Substitutions in a minibinder against a DUF1048 protein

The target was a DUF1048 domain-containing protein from Xanthobacter.

Target sequence: MSSEMQERIARAIWESRNGKPAPDKYWAHQVKALRELADEFPEYPLGGDGVSDAFRDALAVMKAMREPTPEMEKTGDGFIDFGSDFTETWRAALDAEITLAEGGSRDRD

Starting binder sequence: SDEEEAEWEIIAIRNNRNTLRRLRRYIREFEELAEKADGGGLSEEEKEEKKRLGRVIKRVSKLVFPFDLLD

Structure prediction before any mutation:
């Protein structure tokens, strides 16, 4: 059984790799089939492909995100100091790193 | 459309290369058990292994080629 966040990230990773949205029917089938095969036939591993790779990689992403960067901490602490709720604080901390990753600062003169 | 189906076939193949390698291995193992059955017979454990392996092959093939779901 996977967490909601793991599946959300896995689906995003899969779609990024394939350049295509995953149809709901296809995604649901693949997730169910992989789970059932792992449960019923643990002695016959499938190898790492597609949806299963995306789930494994999503978990690795989640673990890597466990430790905030100094920039995330600085931003989050500022929101906490002003009494912001958890949702606003979490989004602000992530936005600090997303903005850096999107690279807009090099376009300024 | 025919173009959409072709695109999905390419995606399926790319997404399942390692699983396809595993599937071919399981088919070879199934065939080895079938050949042993013809020659000297199978133990009860080997009979059960062959039966489960046949089910695995069928289920993994549907995972790799789920094109009925894209209609």
């Amino acid at each position: 059984m996977s967490s909601e966040m793991q599946e959300r990230i896995a689906r995003a990773i899969w779609e990024s790799r394939n350049g295509k949205p995953a149809p709901d029917k296809y995604w649901a089938h693949q997730v169910k089939a992989l789970r059932e095969l792992a449960d019923e036939f643990p002695e016959y591993p499938l190898g790492g492909d597609g949806v299963s790779d995306a789930f494994r990689d999503a978990l690795a992403v989640m673990k890597a995100m466990r430790e905030p960067t100094p920039e995330m901490e600085k931003t989050g602490d500022g929101f906490i100091d002003f009494g912001s709720d958890f949702t606003e604080t979490w989004r602000a901390a992530l936005d600090a790193e997303i903005t850096l990753a999107e690279g807009g600062s090099r376009d300024r003169d | 459309s025919d173009e959409e189906e072709a695109e999905w076939e390419i995606i399926a193949i790319r997404n399942n290369r390692n699983t396809l390698r595993r599937l071919r291995r399981y088919i070879r193992e199934f065939e080895e058990l079938a050949e042993k059955a013809d020659g000297g017979g199978l133990s009860e454990e080997e009979k059960e292994e062959k039966k489960r392996l046949g089910r695995v092959i069928k289920r993994v093939s549907k995972l790799v080629f789920p094109f009925d779901l894209l209609d």

All structures and effects on binding here were computed, not measured, and reflect how a predictive model judged each interface.

1. Following E7Y+N16Y+T19V in the binder, the complex showed weaker predicted binding than the starting design. Binder Thr19 had hydrogen-bonded to target Asp49 through both backbone and side chain; in a shifted pose, Val19 lay against target Leu37 and Tyr44 instead. Binder Tyr16 reached target Gln30 and Leu37, while position 7 gave up its salt bridge to target Lys20. Losing the hold on Asp49 may have mattered, but no substitution was isolated.

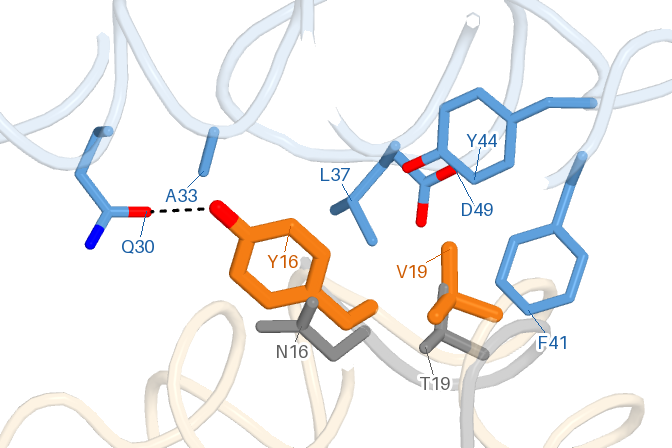
T19V and N16Y near target Gln30, Leu37, Tyr44 and Asp49, with the old binder laid onto the new pose, old side chains gray, new ones orange and target residues blue. Only one of the repeated predictions is pictured each time, with dashes for its possible hydrogen bonds; the discussion ignores those that don't recur across predictions.

2. Put simply, W8I+R59I+L63I made the binder stick more tightly in the model, and this became the running best. Binder Arg59 had paired with target Glu36 and Glu40, whereas Ile59 lay against Ala33, Glu36, Leu37 and Phe41. Binder Ile63 kept the backbone hydrogen bond to target Gln30 and reached Ala33 and Leu46. With the bulky Trp8 gone, binder Ile11 and Asn16 both reached target Tyr26. Aliphatic side chains probably suited the greasy surface around target Leu37, though the gain belonged to the set.

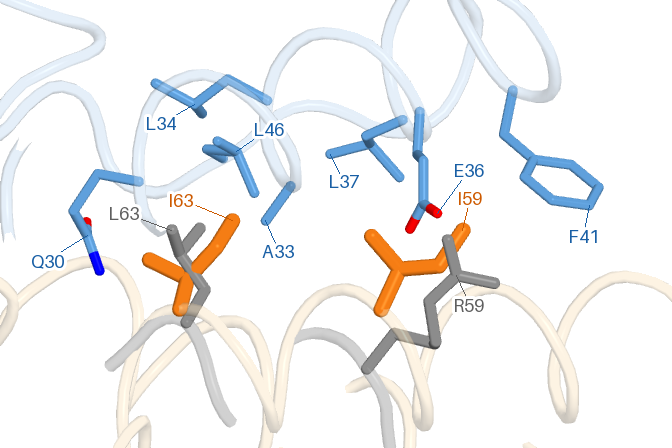
L63I and R59I beside target Gln30, Ala33, Leu34, Glu36, Leu37, Phe41 and Leu46.

3. The N15D+R17P+R55E variant gained predicted affinity and was carried forward. Binder Asn15 had hydrogen-bonded to target Trp14 and Asn18; Asp15 bonded to Trp14 and Tyr26 and kept the backbone pairing with target Gly50. A carboxylate is a good acceptor for indole and phenol donors, which could explain the gain. Binder Pro17 lost a backbone bond to target Asp49, and Glu55 lost a salt bridge to target Glu40, so not every substitution necessarily helped.

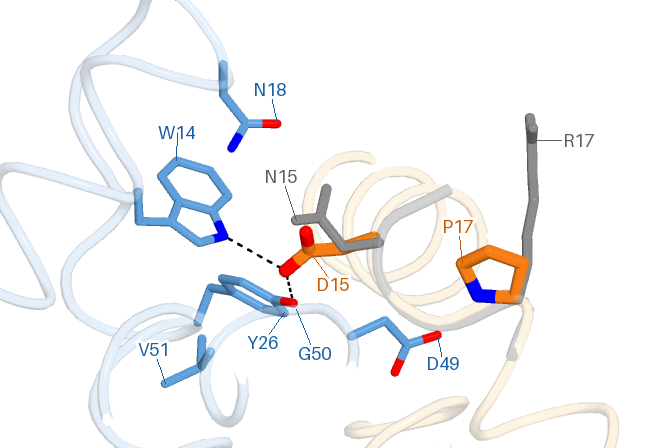
N15D and R17P with target Trp14, Asn18, Tyr26, Asp49 and Gly50.

4. After E5T+D15F+R52N, modelled binding was severely impaired. Binder Phe15 held none of the aspartate's contacts, the pose moved, and binder Ile8 and Asn16 let go of target Tyr26. Positions 5 and 52 also lost salt bridges to target Lys25 and Glu43, respectively. A bulky ring unable to replace the hydrogen bonds at position 15 was the likeliest cause.

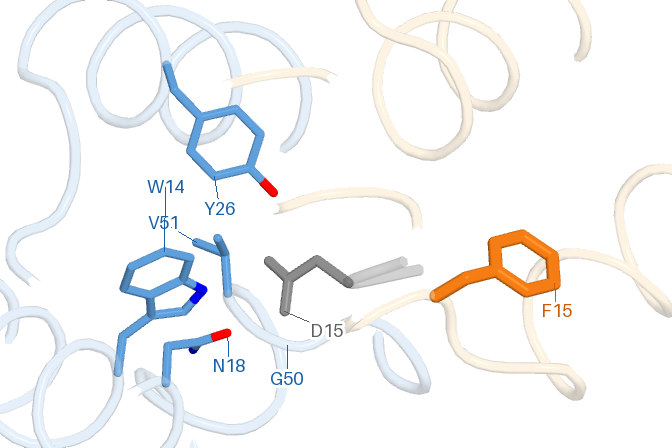
D15F with target Trp14, Asn18, Tyr26 and Gly50.

5. In short, I11L+N18E+Y26F was predicted to leave the binder sticking about as before, and the running best stood. Binder Leu11 met target Trp14, Pro23 and Tyr26 as isoleucine had, and binder Glu18 preserved the backbone bond to target Asp49. Binder Phe26 still lay on target Tyr44 but had no hydroxyl for the Pro45 backbone, a bond that appeared dispensable.

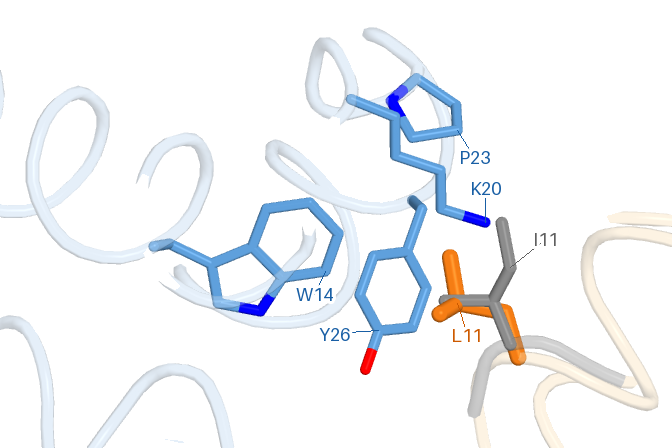
I11L among target Trp14, Lys20, Pro23 and Tyr26.

6. The I8N+A12G+D15A variant lost predicted affinity. Binder Asn8 gave up the isoleucine's contacts with target Lys25 and Tyr26, and Ala15 found no lasting partner. The binder settled differently, with its Ile13 replacing Ile11 against target Trp14 and Pro23. Removing two footholds while putting glycine into the first helix plausibly dislodged it.

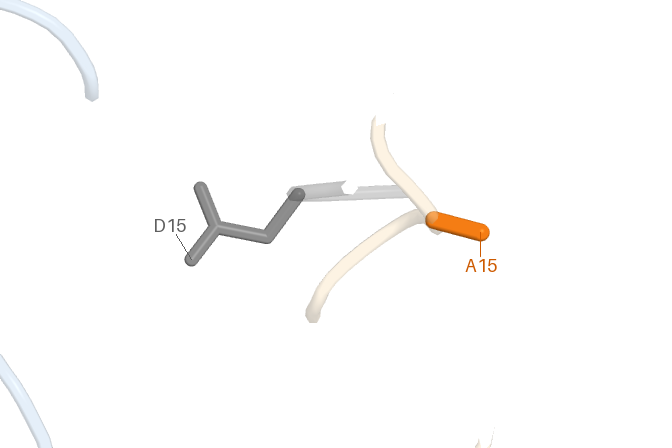
D15A, with the old binder laid onto the new pose and no target residue near enough to draw.

7. Following D15S+E49M+K62E, the complex showed impaired binding in the model. Binder Ser15 retained the backbone pairing with target Gly50 but not the bonds to Trp14 and Tyr26. Binder Met49, like the glutamate before it, only grazed target Tyr44, and Glu62 came to rest on target His29. The contacts pointed mainly to position 15, where serine seemed unable to bridge the two rings.

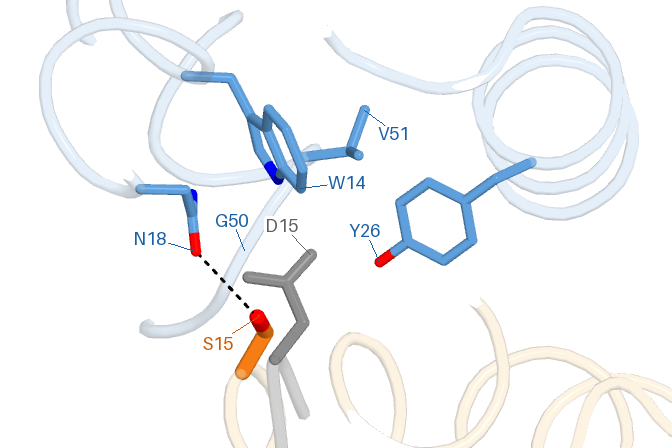
D15S near target Trp14, Asn18, Tyr26 and Gly50.

8. Put simply, E5Q+L53A+I59L left predicted binding about as tight as before, and it was not kept. Binder Leu59 covered much the same patch as isoleucine, including target Leu37 and Phe41. Position 5 lost its salt bridge to target Lys25 and position 53 its contact with target Tyr44, suggesting that neither was essential.

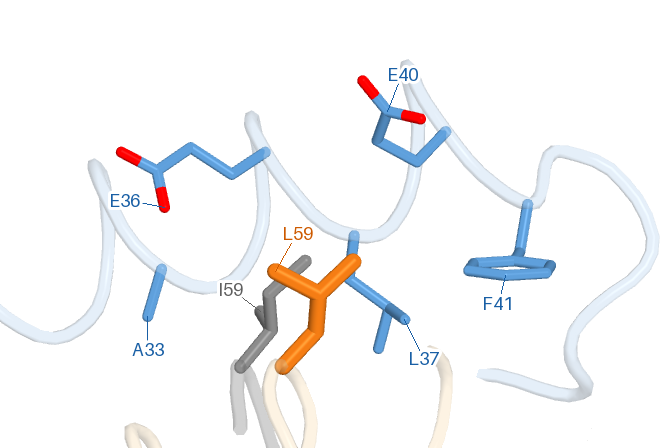
I59L beside target Ala33, Glu36, Leu37, Glu40 and Phe41.

9. The D2E+Y26F+V60L variant roughly kept the predicted affinity of the running best and did not replace it. Binder Leu60 stayed on target Leu37 and exchanged Leu46 for Tyr44, apparently an even trade of nonpolar contacts. Binder Phe26 again lacked the bond to the target Pro45 backbone, and position 2 engaged the target in neither form.

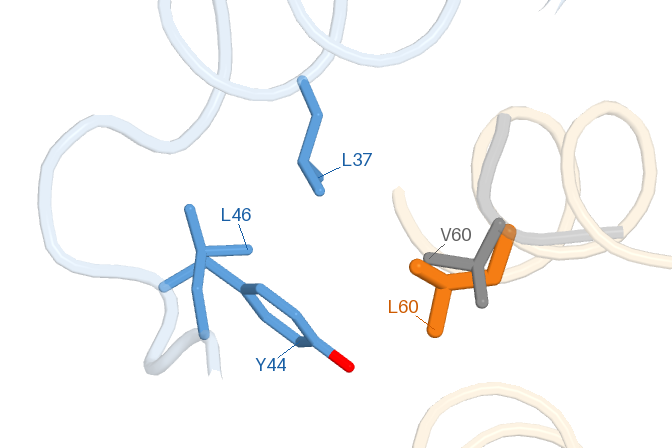
V60L with target Leu37, Tyr44 and Leu46.

10. With E55R+V56L+V60L, modelled binding improved, giving a new running best. Restoring binder Arg55 recovered the salt bridge to target Glu40, removing a like charge from beside it. Binder Leu56 lay on target Phe41 and Tyr44, giving up the valine's contact with Leu37, while binder Leu60 covered target Leu37 and Tyr44. Binder Arg22 also engaged Tyr44 as binder Tyr26 withdrew. Since V60L had just featured in a neutral variant, the gain more likely came from position 55, position 56 or the combination.

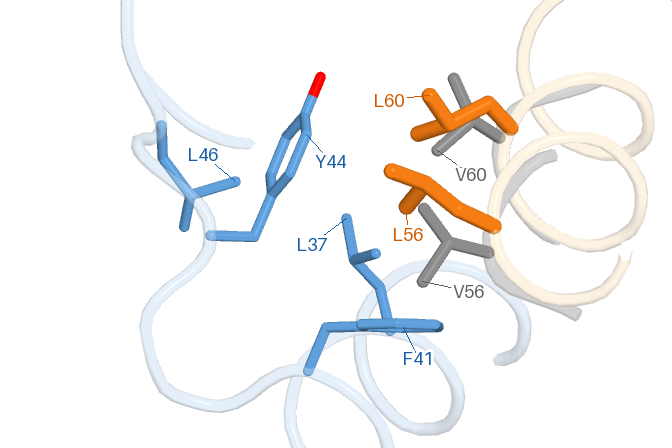
V56L and V60L beside target Leu37, Phe41, Tyr44 and Leu46.

11. In plain terms, P17N+T19S+L56A was predicted to make the binder stick less tightly. Binder Ala56 still touched target Phe41 but no longer reached Tyr44. Binder Ser19 preserved the threonine's hydrogen bonds to target Asp49, and position 17 remained peripheral. The most economical reading was that alanine left the two aromatic rings poorly covered.

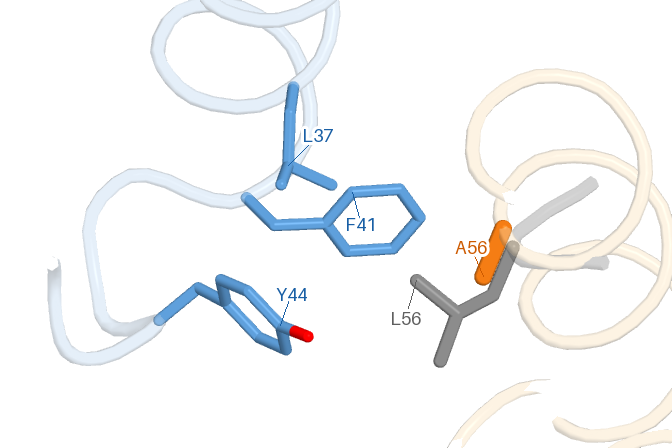
L56A with target Leu37, Phe41 and Tyr44.

12. The T19A+K62A+L69F variant held about the same computed affinity and was not adopted. Binder Ala19 lost the side-chain bond to target Asp49, and Ala62 lost the salt bridge to target Glu36. Both kept their backbone bonds, to target Asp49 and His29 respectively, which may be why trimming them was tolerated. Binder position 69 had no stable partner before or after.

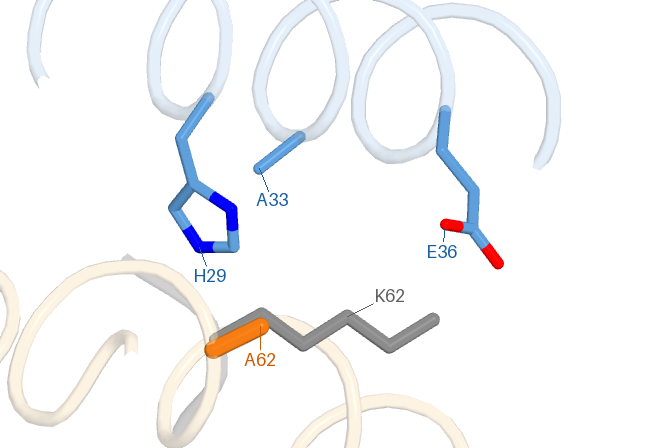
K62A near target His29, Ala33 and Glu36.

13. Following Y26F+E29Q+L70I, predicted binding was essentially unchanged, as was the running best. Binder Phe26 settled against target Tyr44, which the tyrosine by then only brushed. Binder positions 29 and 70 made no persistent contact in either form, consistent with the lack of effect.

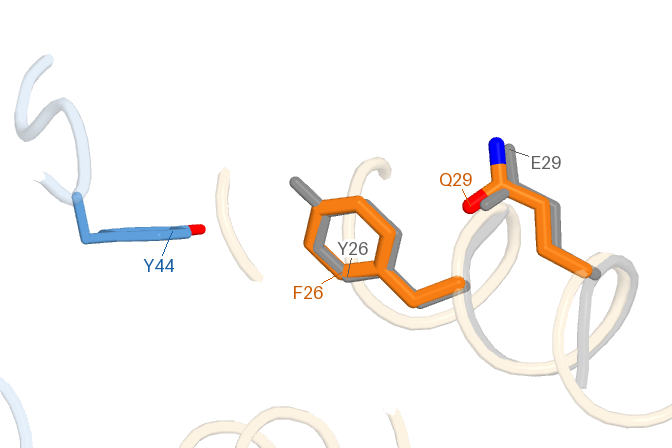
Y26F and E29Q with target Tyr44.

14. Put simply, R22D+E45A+L69F left the modelled grip about the same, and it was not carried forward. Binder Arg22 had lain along target Tyr44 and Pro45 and hydrogen-bonded to both; Asp22 kept only a bond to Tyr44. Binder Tyr26 returned to that ring, perhaps compensating. Binder positions 45 and 69 stayed out of steady contact.

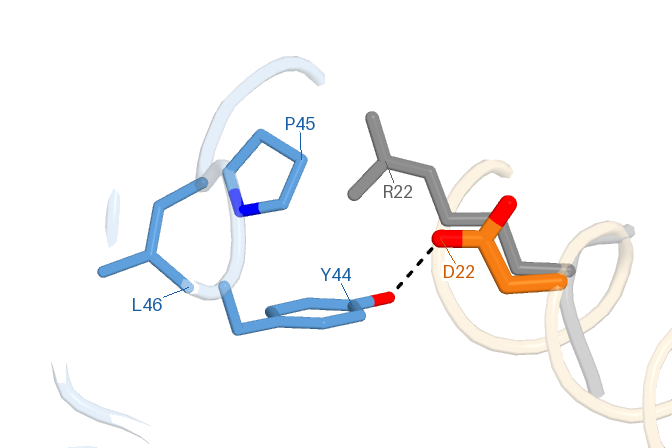
R22D beside target Tyr44, Pro45 and Leu46.

15. The D15A+R22D+E45A variant was predicted to lose affinity. Binder Ala15 kept the backbone pairing with target Gly50 but lost Trp14 and Tyr26, and binder Asn16 also lost its bond to that tyrosine. The other two substitutions behaved as in the preceding, neutral variant, so this came close to isolating the Asp15 side chain as the cause.

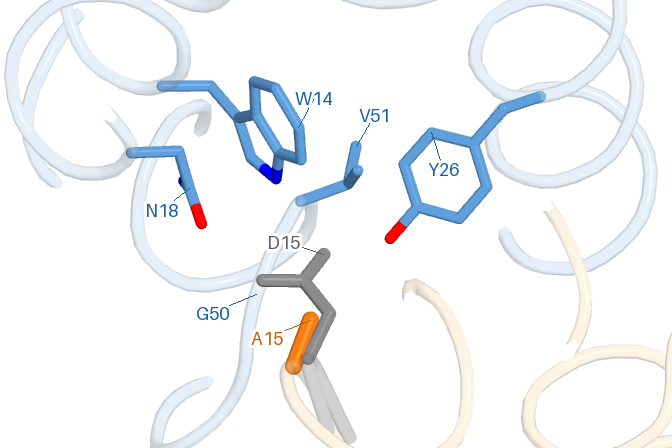
D15A with target Trp14, Asn18, Tyr26 and Gly50.

16. After D15Q+R22D+K51E, the complex showed weaker computed binding. Binder Gln15 hydrogen-bonded to target Trp14 and Asn18, much as the original asparagine had, but neither it nor binder Asn16 bonded to target Tyr26. R22D had been tolerated before and binder position 51 had no steady partner. A polar residue at position 15 therefore seemed insufficient without the link to the tyrosine.

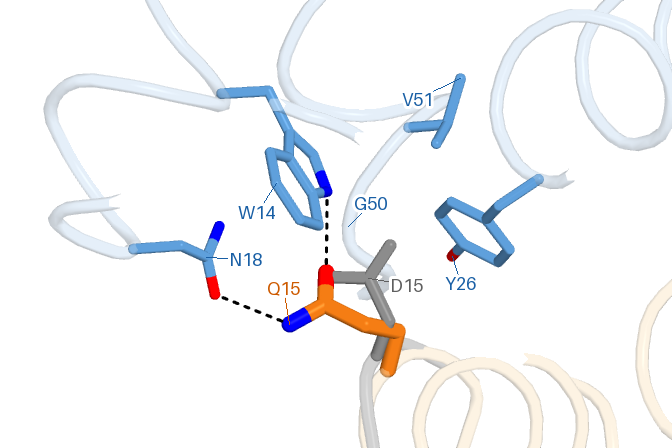
D15Q near target Trp14, Asn18, Tyr26 and Gly50.

17. In short, E4K+E7H+L60I made the binder stick less tightly in the prediction. Binder Glu4 had formed a salt bridge with target Lys25, whereas Lys4 made no lasting contact. Position 7 had only skimmed target Lys20, and binder Ile60 kept the leucine's partners, target Leu37 and Tyr44. The charge reversal was the most plausible cause, although a poorer fit of isoleucine could not be excluded.

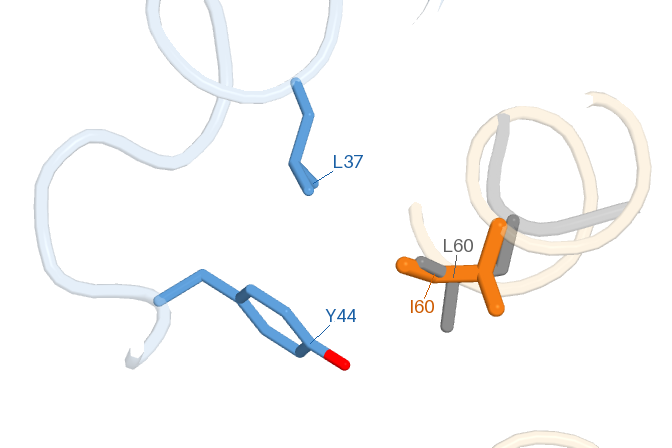
L60I beside target Leu37 and Tyr44.

The best design overall was variant 10, carrying W8I+N15D+R17P+V56L+R59I+V60L+L63I relative to the start. Its predicted binding was far better than that of the starting design, and its interface was modelled with confidence.

Final binder sequence: SDEEEAEIEIIAIRDNPNTLRRLRRYIREFEELAEKADGGGLSEEEKEEKKRLGRLIKILSKIVFPFDLLD

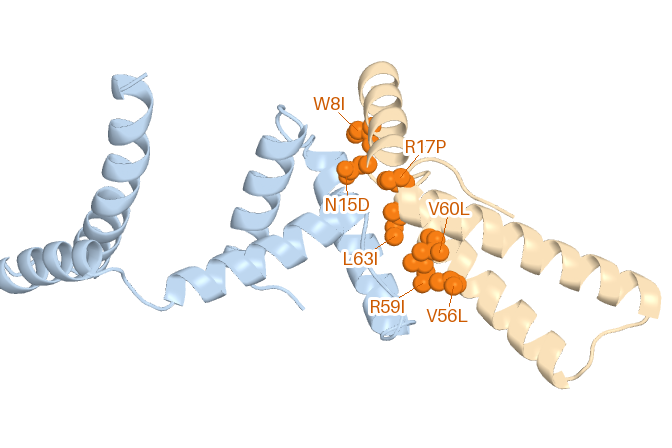
The whole final complex, with the target pale blue, the binder pale orange and side chains that differ from the start as orange spheres.

The predictions favored a binder that held two patches of the target and the loop between them. At the patch around target Trp14 and Tyr26, the clearest preference was for aspartate at binder position 15, bonding to both side chains with support from binder Asn16. Aliphatic residues at binder positions 8 and 11 packed alongside, and an acid at position 4 complemented target Lys25. At the patch formed by target Leu37, Phe41 and Tyr44, the favored binder combination was Leu56, Leu60 and isoleucine or leucine at 59, with Ile63 nearby and Arg55 facing target Glu40. On the loop, target Asp49 was held by the backbone of binder residues 18 and 19, whose side chains tolerated some change, as did those at 22, 26 and 62.

The predictions disfavored replacing binder Asp15 with phenylalanine, alanine, serine or glutamine. Less certainly, because substitutions always came in groups, they also argued against alanine at binder position 56, lysine at 4, and changes that pulled position 19 away from target Asp49.